# Reading a minibinder interface on a short-chain dehydrogenase

## The covered surface

The target is a short-chain dehydrogenase from Pseudomonadota, one of a large family of NAD(P)-dependent oxidoreductases. The binder covers a patch built from several helices, the edge of a strand and the target's N-terminal loop. Much of the patch is nonpolar, with charged and polar residues among the greasy ones. The binder is a 64-residue minibinder: two helices followed by two short strands.

Target sequence: MLDISQTDGLTTLQQHVQDRPLHFVFNAIGMLHDAASGIAPEKKLTDLDAEAMTRLFHINAITPALLLKSLEGNFKGRHQALFASLSARVGSIGDNRLGGWYAYRASKAAHNMLMKTAAVELRRLNPEMVVVCLHPGTTNTALSLPFQERVPEGKLFTPAFVAERLLAVLDELPQRESGLFVDWAGEPVPW

Starting binder sequence: SLENSRINRMIRSIFRANGIEPTEERVEALRAEVLSKMDEVIAAGGFEFPTLDSKGKVEIFRYN

Folding the sequences together gives this model.
């Protein structure tokens, strides 16, 4: 079992994949809370904890970026290639009306910046390369479980529904665009 | 439409590159495998990821 949040795990991944061209990678790495570490989404400014924030930034932003770095050679070329990475609407700066959840919001905004920056660069290595950030809605998983009571009726999705919707969104992405932020319904999300 | 499907075009391209006729049955089967792996990864809470390589192999790598 690989821990790609660590350098050794990323090295082992590279050794496994070697120089195989990759066409599709779907990254669903993310953390909102972790009871074992005492990490919970902040309710107010005075709840900020540097150690908890660092952990969320590492998992939600740094790890996906380093994963993409480790696979750079496998995306290089002329083949169709797609890196789809789960983000969150709450990571949108332009859409932030509610506040709260400082570290999670910031970590997903950082994730988006890293993915957008990589999208610009990777097009030079492969003109068919697409990097996309996806908002999956609120999915019935362990990540969302403590916070599901406030989810609007009809907006708590099964993993199967989300998988189908996201694949359909990926099918219909604009042919010549990379560095996108879109939701499960195919609608653009503001950065 | 199926002609505009990015994932299906990618799958057909993989089959052709490997000398395999991209019949609708083959394309649908590989697409279903990709979808099944995405479902597993989303259900697990986002610590795994599927990949699709140029041989049409779909693998899951697990985050510890």
């Amino acid at each position: 079992m690989l821990d790609i949040s660590q350098t050794d795990g990323l090295t082992t991944l590279q050794q496994h994949v070697q120089d195989r061209p990759l066409h599709f990678v779907f990254n669903a790495i993310g953390m909102l809370h972790d009871a074992a570490s005492g990490i919970a989404p902040e309710k107010k400014l005075t709840d900020l904890d540097a150690e908890a924030m660092t952990r969320l930034f590492h998992i939600n932003a740094i790890t996906p970026a380093l994963l993409l770095k480790s696979l750079e050679g496998n995306f290089k070329g002329r083949h169709q290639a797609l890196f789809a990475s789960l983000s969150a609407r709450v990571g949108s700066i332009g859409d932030n009306r509610l506040g709260g959840w400082y570290a999670y919001r910031a970590s997903k905004a950082a994730h988006n910046m890293l993915m957008k920056t990589a999208a610009v660069e990777l097009r030079r290595l492969n003109p068919e390369m697409v990097v996309v950030c996806l908002h999956p809605g609120t999915t019935n998983t362990a990540l969302s479980l403590p916070f599901q009571e406030r989810v609007p009726e009809g907006k708590l999705f099964t993993p199967a529904f989300v998988a189908e919707r996201l694949l359909a969104v990926l099918d219909e992405l604009p042919q010549r665009e990379s560095g996108l932020f879109v939701d499960w319904a195919g609608e653009p999300v503001p950065w | 439409s199926l002609e505009n499907s990015r994932i299906n075009r990618m799958i057909r391209s993989i089959f052709r590159a490997n000398g395999i006729e991209p019949t609708e049955e083959r394309v649908e089967a590989l697409r279903a495998e990709v979808l099944s792996k995405m479902d597993e990864v989303i259900a697990a809470g986002g610590f795994e990821f599927p990949t699709l390589d140029s041989k049409g192999k779909v693998e899951i790598f697990r985050y510890n």

In the starting model, the binder's helices lie against target residues such as Phe24, Phe26, Ala163, Leu167 and Asp171, while its strands run beside the target's His23 to Phe26 and reach Met1 and Leu2. All of these structures, and all the binding outcomes below, are computed rather than measured, and any of them may be mistaken.

The starting design is the first incumbent. A substitution is carried forward only when its variant is predicted to bind better than the incumbent.

## Strand 1, its neighboring loops and helix 2

Judged against the incumbent, the p.Asp53Ala variant's hold on the target is predicted to be neither firmer nor looser. Asp53, on the binder's first strand, forms a salt bridge with the target's Arg20. Ala53 has no lasting contact, and binder Asn64 also drifts off target Asp3. The salt bridge seems to add little overall, perhaps because charged groups must give up water to pair.

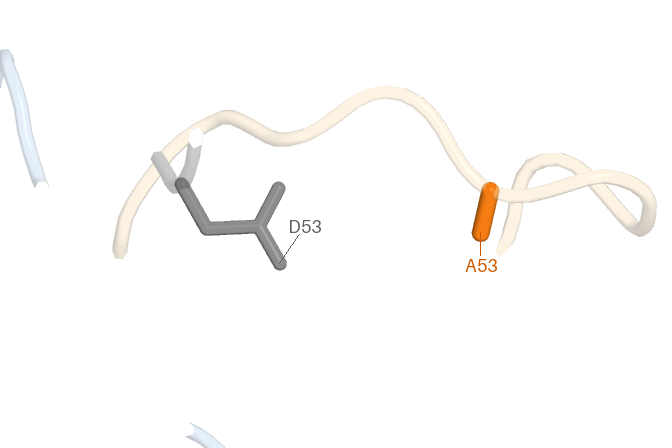
Close-up of p.Asp53Ala, old side chain gray and new one orange, with the old binder laid onto the new pose; no target residue (blue in these close-ups) is near enough to be drawn. Here and below, any dashes link polar atoms that lie close in one sampled model; the text follows the consensus of the predictions, so the two can differ.

Introduce p.Leu35Met + p.Asn64Tyr and what you get, by prediction, is no shift in binding. Leu35, on helix 2, rests against target Ala163, Glu164 and Leu167, and Met35 meets the same three. Asn64, in the C-terminal loop, shares a backbone hydrogen bond with target Leu2 and touches Asp3; Tyr64 merely grazes Met1 and Leu2. Leucine and methionine are both nonpolar and similar in size, which probably explains why the helix contact survives.

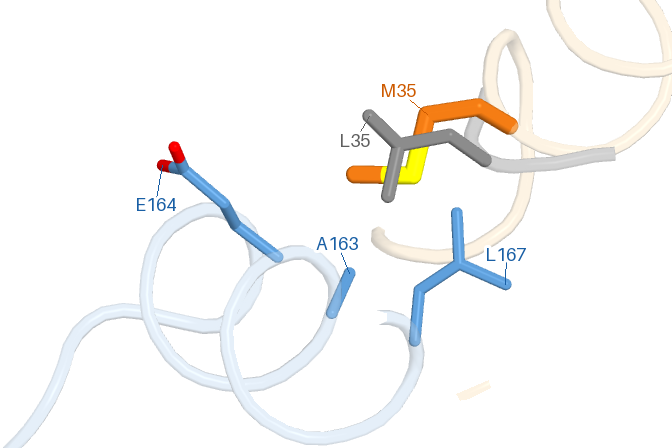
Close-up of p.Leu35Met, with target residues Ala163, Glu164 and Leu167.

p.Ser54Phe + p.Glu59Gln: predicted binding holds steady versus the incumbent. Ser54, in the loop after strand 1, has a backbone hydrogen bond and side-chain contact with target Pro21. Glu59, on strand 2, hydrogen-bonds target His16 and forms a salt bridge with Arg20. Neither replacement keeps a lasting contact. Glutamine has no charge, so it cannot rebuild the salt bridge; new contacts from binder Met10 to target Ala81 and Leu82 may make up for some of the loss.

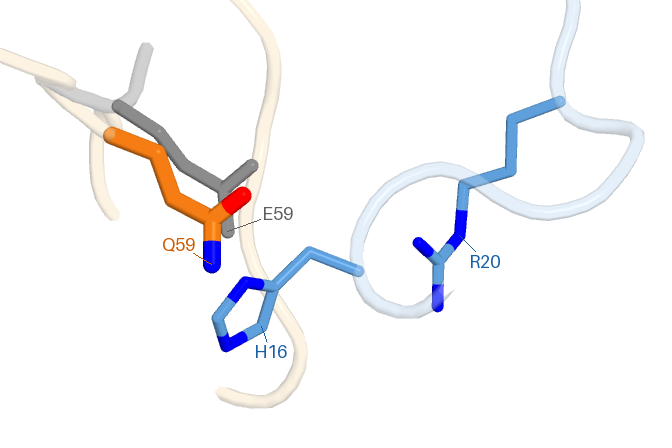
Close-up of p.Glu59Gln, with target residues His16 and Arg20.

On the matter of p.Asp53Leu, binding is predicted to be unaffected. The salt bridge from Asp53 to target Arg20 disappears, but Leu53 still lies against that arginine. Farther away, binder Tyr63 loses its hydrogen bond to target Arg55, while Ile7 gains Leu170 and Met10 gains Phe24. A nonpolar side chain can rest along arginine's carbon chain, which may be enough here.

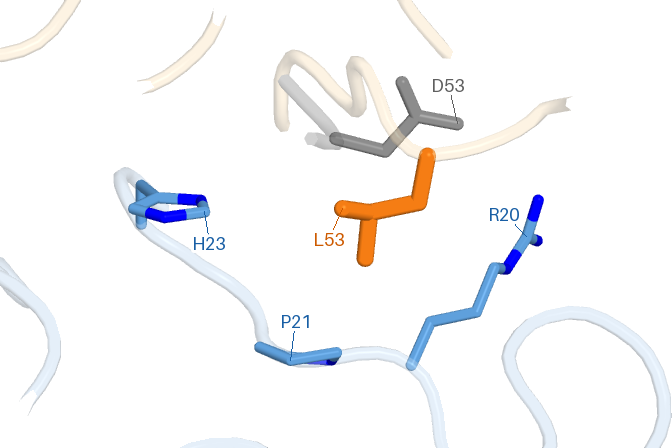
Close-up of p.Asp53Leu, with the old binder laid onto the new pose and target residues Arg20, Pro21 and His23.

Let's talk about p.Asp53Tyr. The prediction is that it doesn't change binding to the target. The salt bridge to Arg20 goes again, and this time the new aromatic side chain finds no stable partner. Binder Val41 also leaves target Ala28, while Ile7 picks up Leu170. Small, greasy and aromatic replacements all give the same outcome, so the side chain at position 53 seems to carry little of the binding.

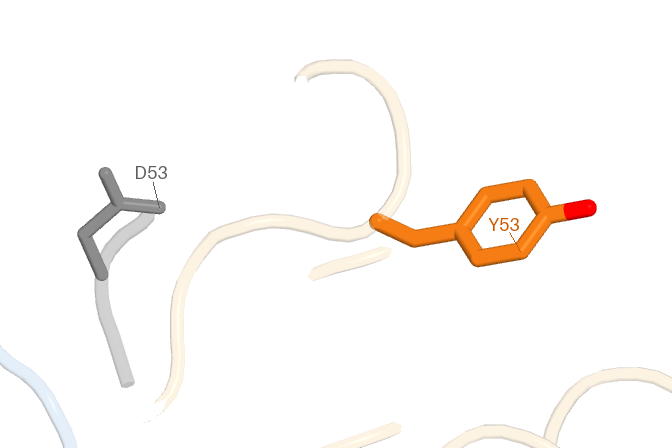
Close-up of p.Asp53Tyr, with the old binder laid onto the new pose; no target residue is near enough to be drawn.

## The two helices

In this binder, p.Ile14Asn + p.Leu35Asn is predicted to reduce binding. Ile14, on helix 1, sits against target His23, and Asn14 still does. At position 35, leucine's three partners shrink to one: Asn35 keeps Leu167 but loses Ala163 and Glu164. Binder Arg31 and Met38 each lose a contact too. A polar amide suits nonpolar neighbors poorly, so position 35 is a plausible source of the loss, though the pair does not isolate it.

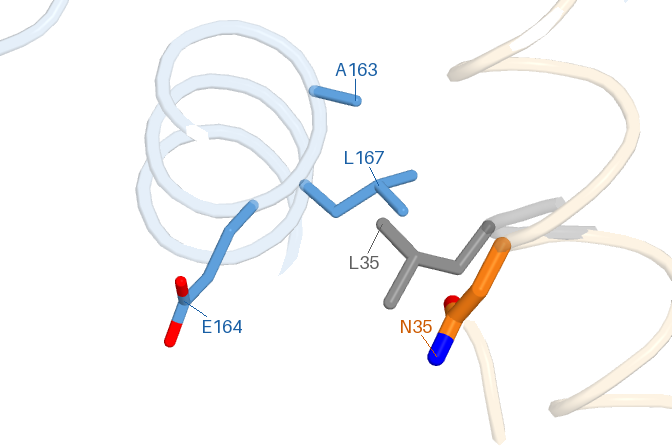
Close-up of p.Leu35Asn, with target residues Ala163, Glu164 and Leu167.

Judged against the incumbent, the p.Ala43His variant's hold on the target is expected to be neither firmer nor looser. Ala43, near the end of helix 2, touches target Pro159, and the larger His43 touches the same residue. Elsewhere, binder Glu59 loses its hydrogen bond to target His16. The added size brings no new partner, which may be why nothing is gained.

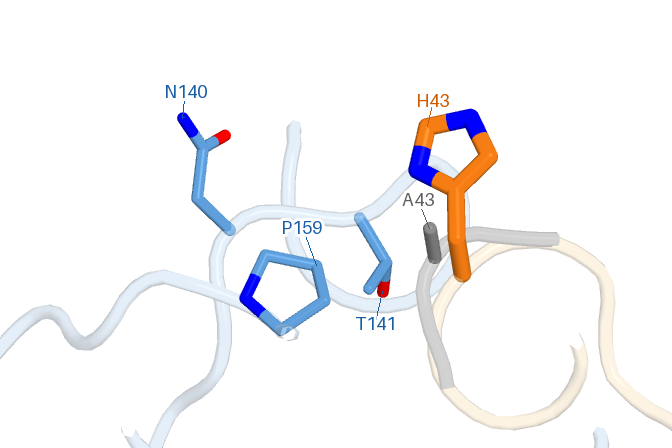
Close-up of p.Ala43His, with target residues Asn140, Thr141 and Pro159.

Introduce p.Ser5Glu + p.Ile14Met and what you get, in the model, is no shift in binding. Ser5, just before helix 1, hydrogen-bonds target Asp171 and rests against it; Glu5 only brushes past. Two negative charges repel, which fits that loosened contact. Met14 keeps isoleucine's place against target His23, and binder Met10 gains Phe24 and Leu82.

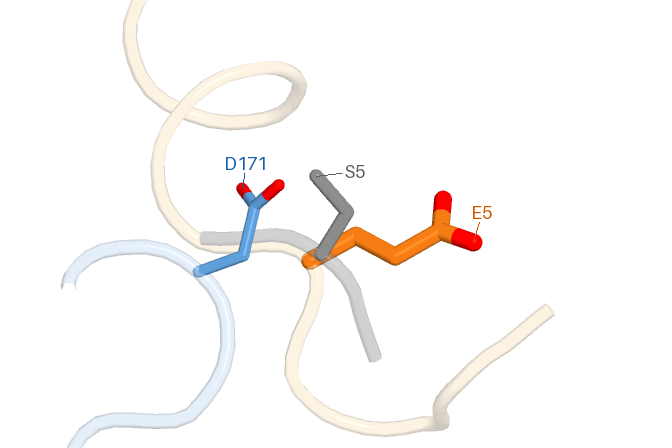
Close-up of p.Ser5Glu, with target residue Asp171.

p.Ile7Tyr + p.Ile14Arg: binding is predicted to deteriorate sharply versus the incumbent. Ile7, on helix 1, lies against target Leu167 and Asp171, and its backbone hydrogen-bonds Asp171. Tyr7 keeps that bond and Leu167, and reaches Phe24, but no longer rests against Asp171. Arg14 still meets His23. These modest changes do not explain so large a drop, and the pair leaves open which substitution is responsible.

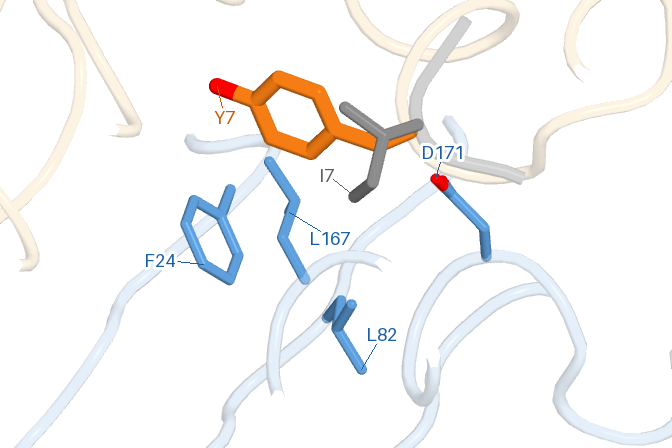
Close-up of p.Ile7Tyr, with target residues Phe24, Leu82, Leu167 and Asp171.

On the matter of p.Arg9Ser, binding is predicted to be unaffected. Arg9, on helix 1, only skims target Gln80, whereas Ser9 hydrogen-bonds it. Meanwhile, binder Tyr63 loses its hydrogen bond to target Arg55. One polar contact gained and another lost may roughly cancel.

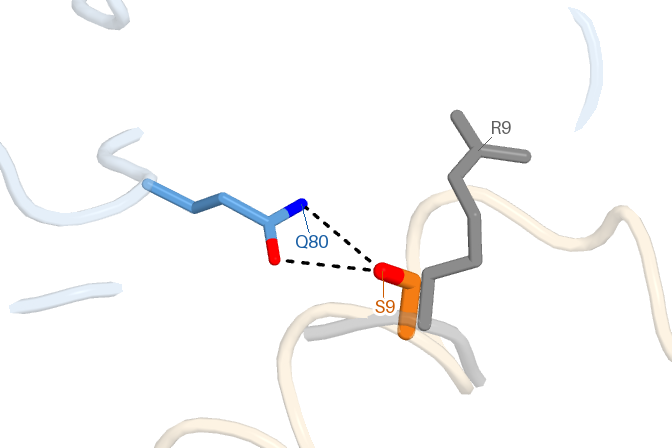
Close-up of p.Arg9Ser, with target residue Gln80.

## The helix 1 start, the C-terminal loop and helix 2

Let's talk about p.Arg6Glu + p.Tyr63Phe. By prediction, it doesn't change binding to the target. Arg6 shares a backbone hydrogen bond with target Asp171, and its side chain hydrogen-bonds the backbone of Pro174. Glu6 keeps the first and replaces the second with a hydrogen bond to Gln175. Tyr63, in the C-terminal loop, touches Asp3, Ile4, Ser5 and Ile59 and hydrogen-bonds Arg55; Phe63 keeps Asp3 and Ile59 and adds Ile29. Phenylalanine has no hydroxyl, which fits the loss of the bond to Arg55.

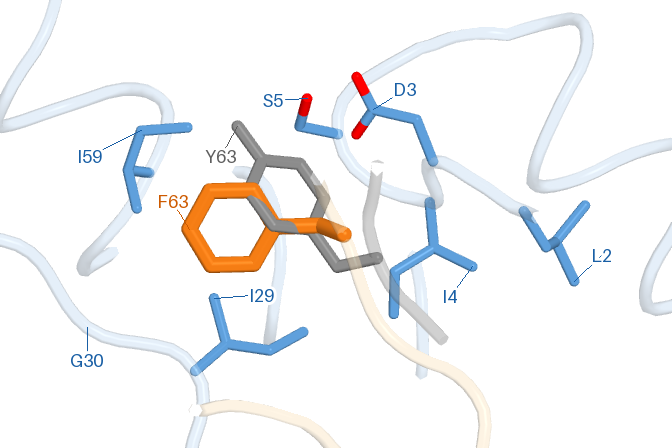
Close-up of p.Tyr63Phe, with target residues Leu2, Asp3, Ile4, Ser5, Ile29, Gly30 and Ile59.

In this binder, p.Leu35Trp + p.Val41Arg is predicted to reduce binding. Trp35 keeps all three of leucine's partners, touches target Ala160 as well and hydrogen-bonds its backbone. Val41, farther along helix 2, lies against target Phe26 and Ala28, while Arg41 keeps only Phe26. Arginine's charge is a poor match for those nonpolar residues and may be the cause, but tryptophan's bulk cannot be ruled out.

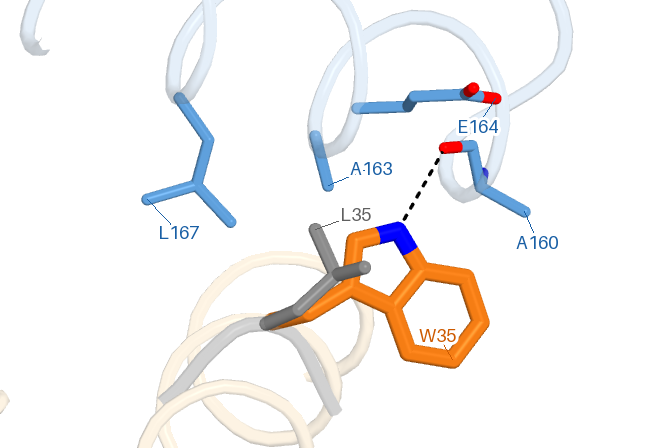
Close-up of p.Leu35Trp, with target residues Ala160, Ala163, Glu164 and Leu167.

Judged against the incumbent, the p.Leu52Asn variant's hold on the target is predicted to be neither firmer nor looser. Leu52, on strand 1, shares backbone hydrogen bonds with target His23 and Phe24 and rests against Phe24. Asn52 keeps none of this. Binder Ile7 gains Leu170 and Met10 gains Phe24, but the contacts alone do not explain why so much can be lost at no predicted cost.

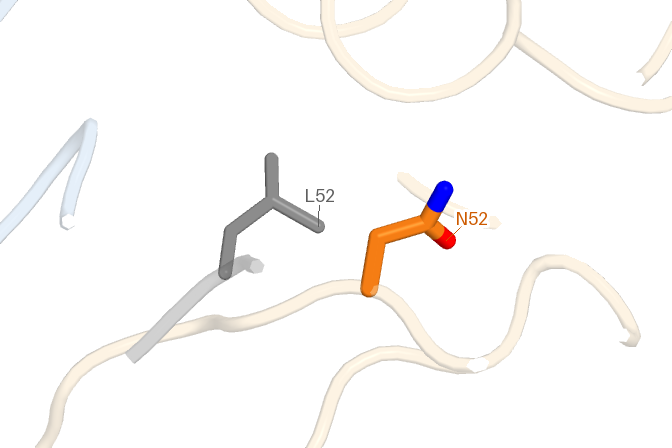
Close-up of p.Leu52Asn, with the old binder laid onto the new pose; no target residue is near enough to be drawn.

Introduce p.Met10Tyr + p.Asp53Ile and what you get, by prediction, is no shift in binding. Met10, on helix 1, touches target His23 and Gln80, and its backbone hydrogen-bonds Gln80. Tyr10 gives up that bond but extends to Ala81 and Leu82. Ile53 leaves Arg20 without its salt bridge and finds no stable partner. Tyrosine's larger surface may offset the lost hydrogen bond.

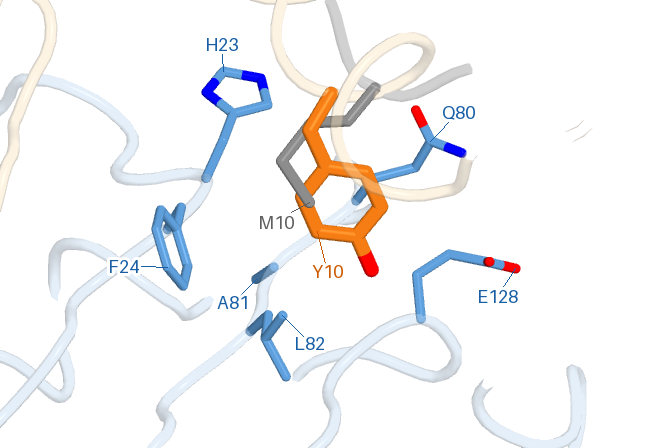
Close-up of p.Met10Tyr, with target residues His23, Phe24, Gln80, Ala81, Leu82 and Glu128.

p.Met38Lys: binding is predicted to deteriorate sharply versus the incumbent. Met38, in the middle of helix 2, sits against target Phe24, Phe26 and Leu167. Lys38 touches the same three, so the contact list hides the problem. The likely cause is a positive charge held among nonpolar side chains, away from the water it prefers.

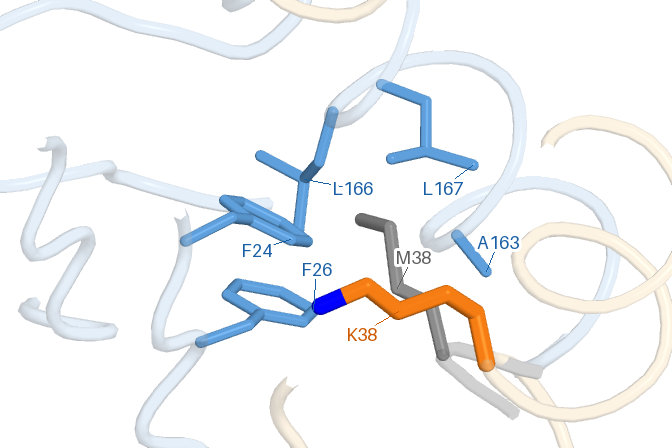
Close-up of p.Met38Lys, with target residues Phe24, Phe26, Ala163, Leu166 and Leu167.

On the matter of p.Met38Phe, binding is predicted to suffer, though less than with lysine. Phe38 keeps all three of methionine's partners and adds target Ala163. Since this side chain is nonpolar, charge cannot be the whole story at position 38. A stiff aromatic ring may fit less easily here than flexible methionine.

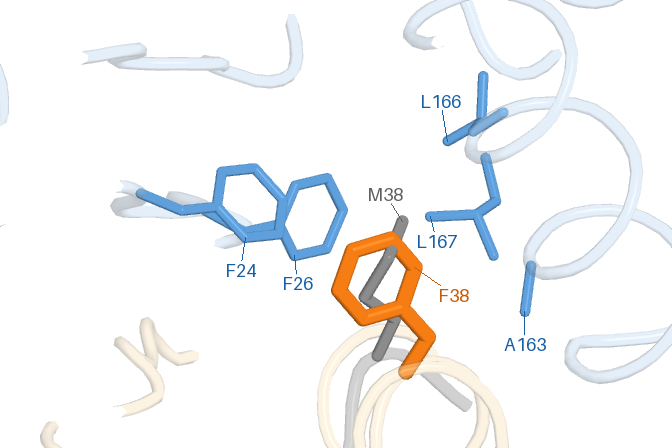
Close-up of p.Met38Phe, with target residues Phe24, Phe26, Ala163, Leu166 and Leu167.

## The first half of strand 1

Let's talk about p.Glu48Tyr. The prediction is that it helps binding to the target. Glu48, at the start of strand 1, only skims target Phe26 and Ala28. Tyr48 shares a backbone hydrogen bond with Phe26, and binder Met10 gains Phe24 and Leu82. Replacing a negative charge with an aromatic side chain probably suits this nonpolar stretch better. The variant becomes the incumbent, and Tyr48 is carried forward.

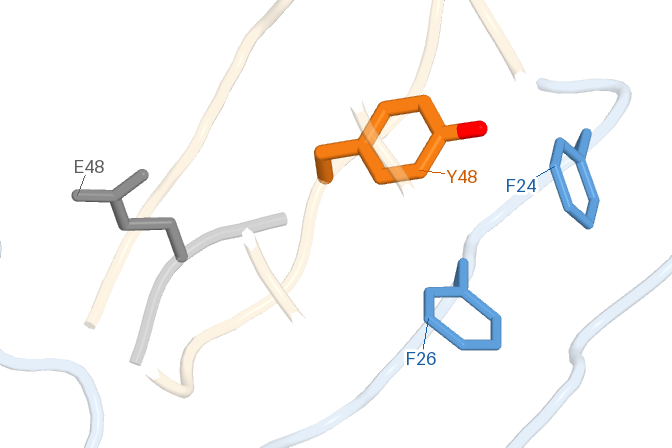
Close-up of p.Glu48Tyr, with the old binder laid onto the new pose and target residues Phe24 and Phe26.

In this binder, now carrying Tyr48, p.Pro50Phe + p.Thr51Ile is predicted to boost binding by a wide margin. In the incumbent, Pro50 rests against target Phe24, and Thr51 only grazes Arg20 and Leu22. Phe50 meets both Phe24 and Phe26 and shares a backbone hydrogen bond with Phe26; Ile51 settles against Leu22 and Val25. The pose also shifts: Tyr48 reaches Met1, while binder Gly46 loses its backbone hydrogen bonds with Ala28 and Ile29. Larger nonpolar side chains probably suit this greasy strand, but the two substitutions share the credit. Both are carried forward.

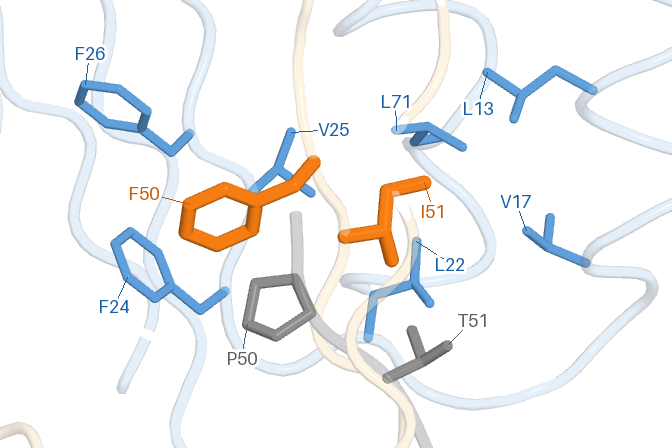
Close-up of p.Pro50Phe + p.Thr51Ile, with the old binder laid onto the new pose and target residues Leu13, Val17, Leu22, Phe24, Val25, Phe26 and Leu71.

## The assembled interface

The overall best is this last variant, which differs from the start by p.Glu48Tyr + p.Pro50Phe + p.Thr51Ile. It is predicted to bind far better than the starting design, and its interface is modelled with confidence.

Final binder sequence: SLENSRINRMIRSIFRANGIEPTEERVEALRAEVLSKMDEVIAAGGFYFFILDSKGKVEIFRYN

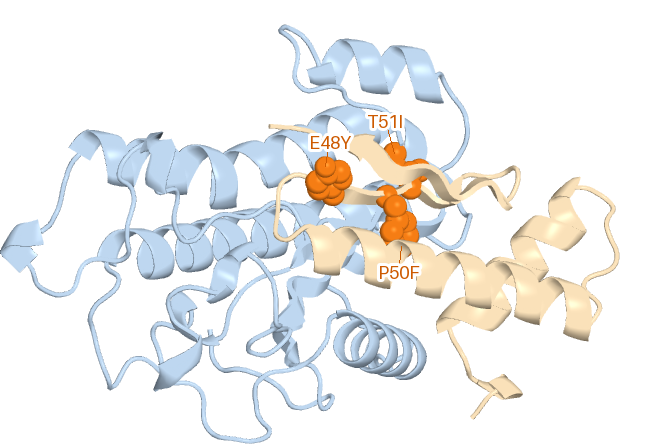
The whole final complex, target pale blue and binder pale orange, with the side chains that differ from the start shown as orange spheres.

## What this target wants from a binder

The predictions favor a nonpolar first strand lying along the target's Leu22 to Phe26. An aromatic residue at position 48 is preferred to glutamate, and phenylalanine at 50 with isoleucine at 51 is favored as a pair.

On helix 2, position 38 faces target Phe24, Phe26 and Leu167 and seems to want methionine: lysine is predicted to be much worse, and phenylalanine worse. Position 35 accepts leucine or methionine, while asparagine and tryptophan appear only in pairs predicted to weaken binding. Valine at 41 is the safer choice, since arginine was tried only in one of those pairs. On helix 1, changing Ile7 and Ile14 together to tyrosine and arginine is best avoided, though which one does the harm is unresolved.

Other positions look tolerant. Four different replacements for Asp53, one of them in a pair, leave predicted binding unchanged, as do single changes at 9, 43 and 52. Changes at 5, 6, 10, 54, 59, 63 and 64 are also neutral, but only as tested in pairs.

Above all, the predictions advise against placing charge in the greasy center of the patch, and against judging a substitution by its contacts alone: Lys38 keeps every partner and is predicted to fail badly, while Asn52 loses all of its own at no predicted cost.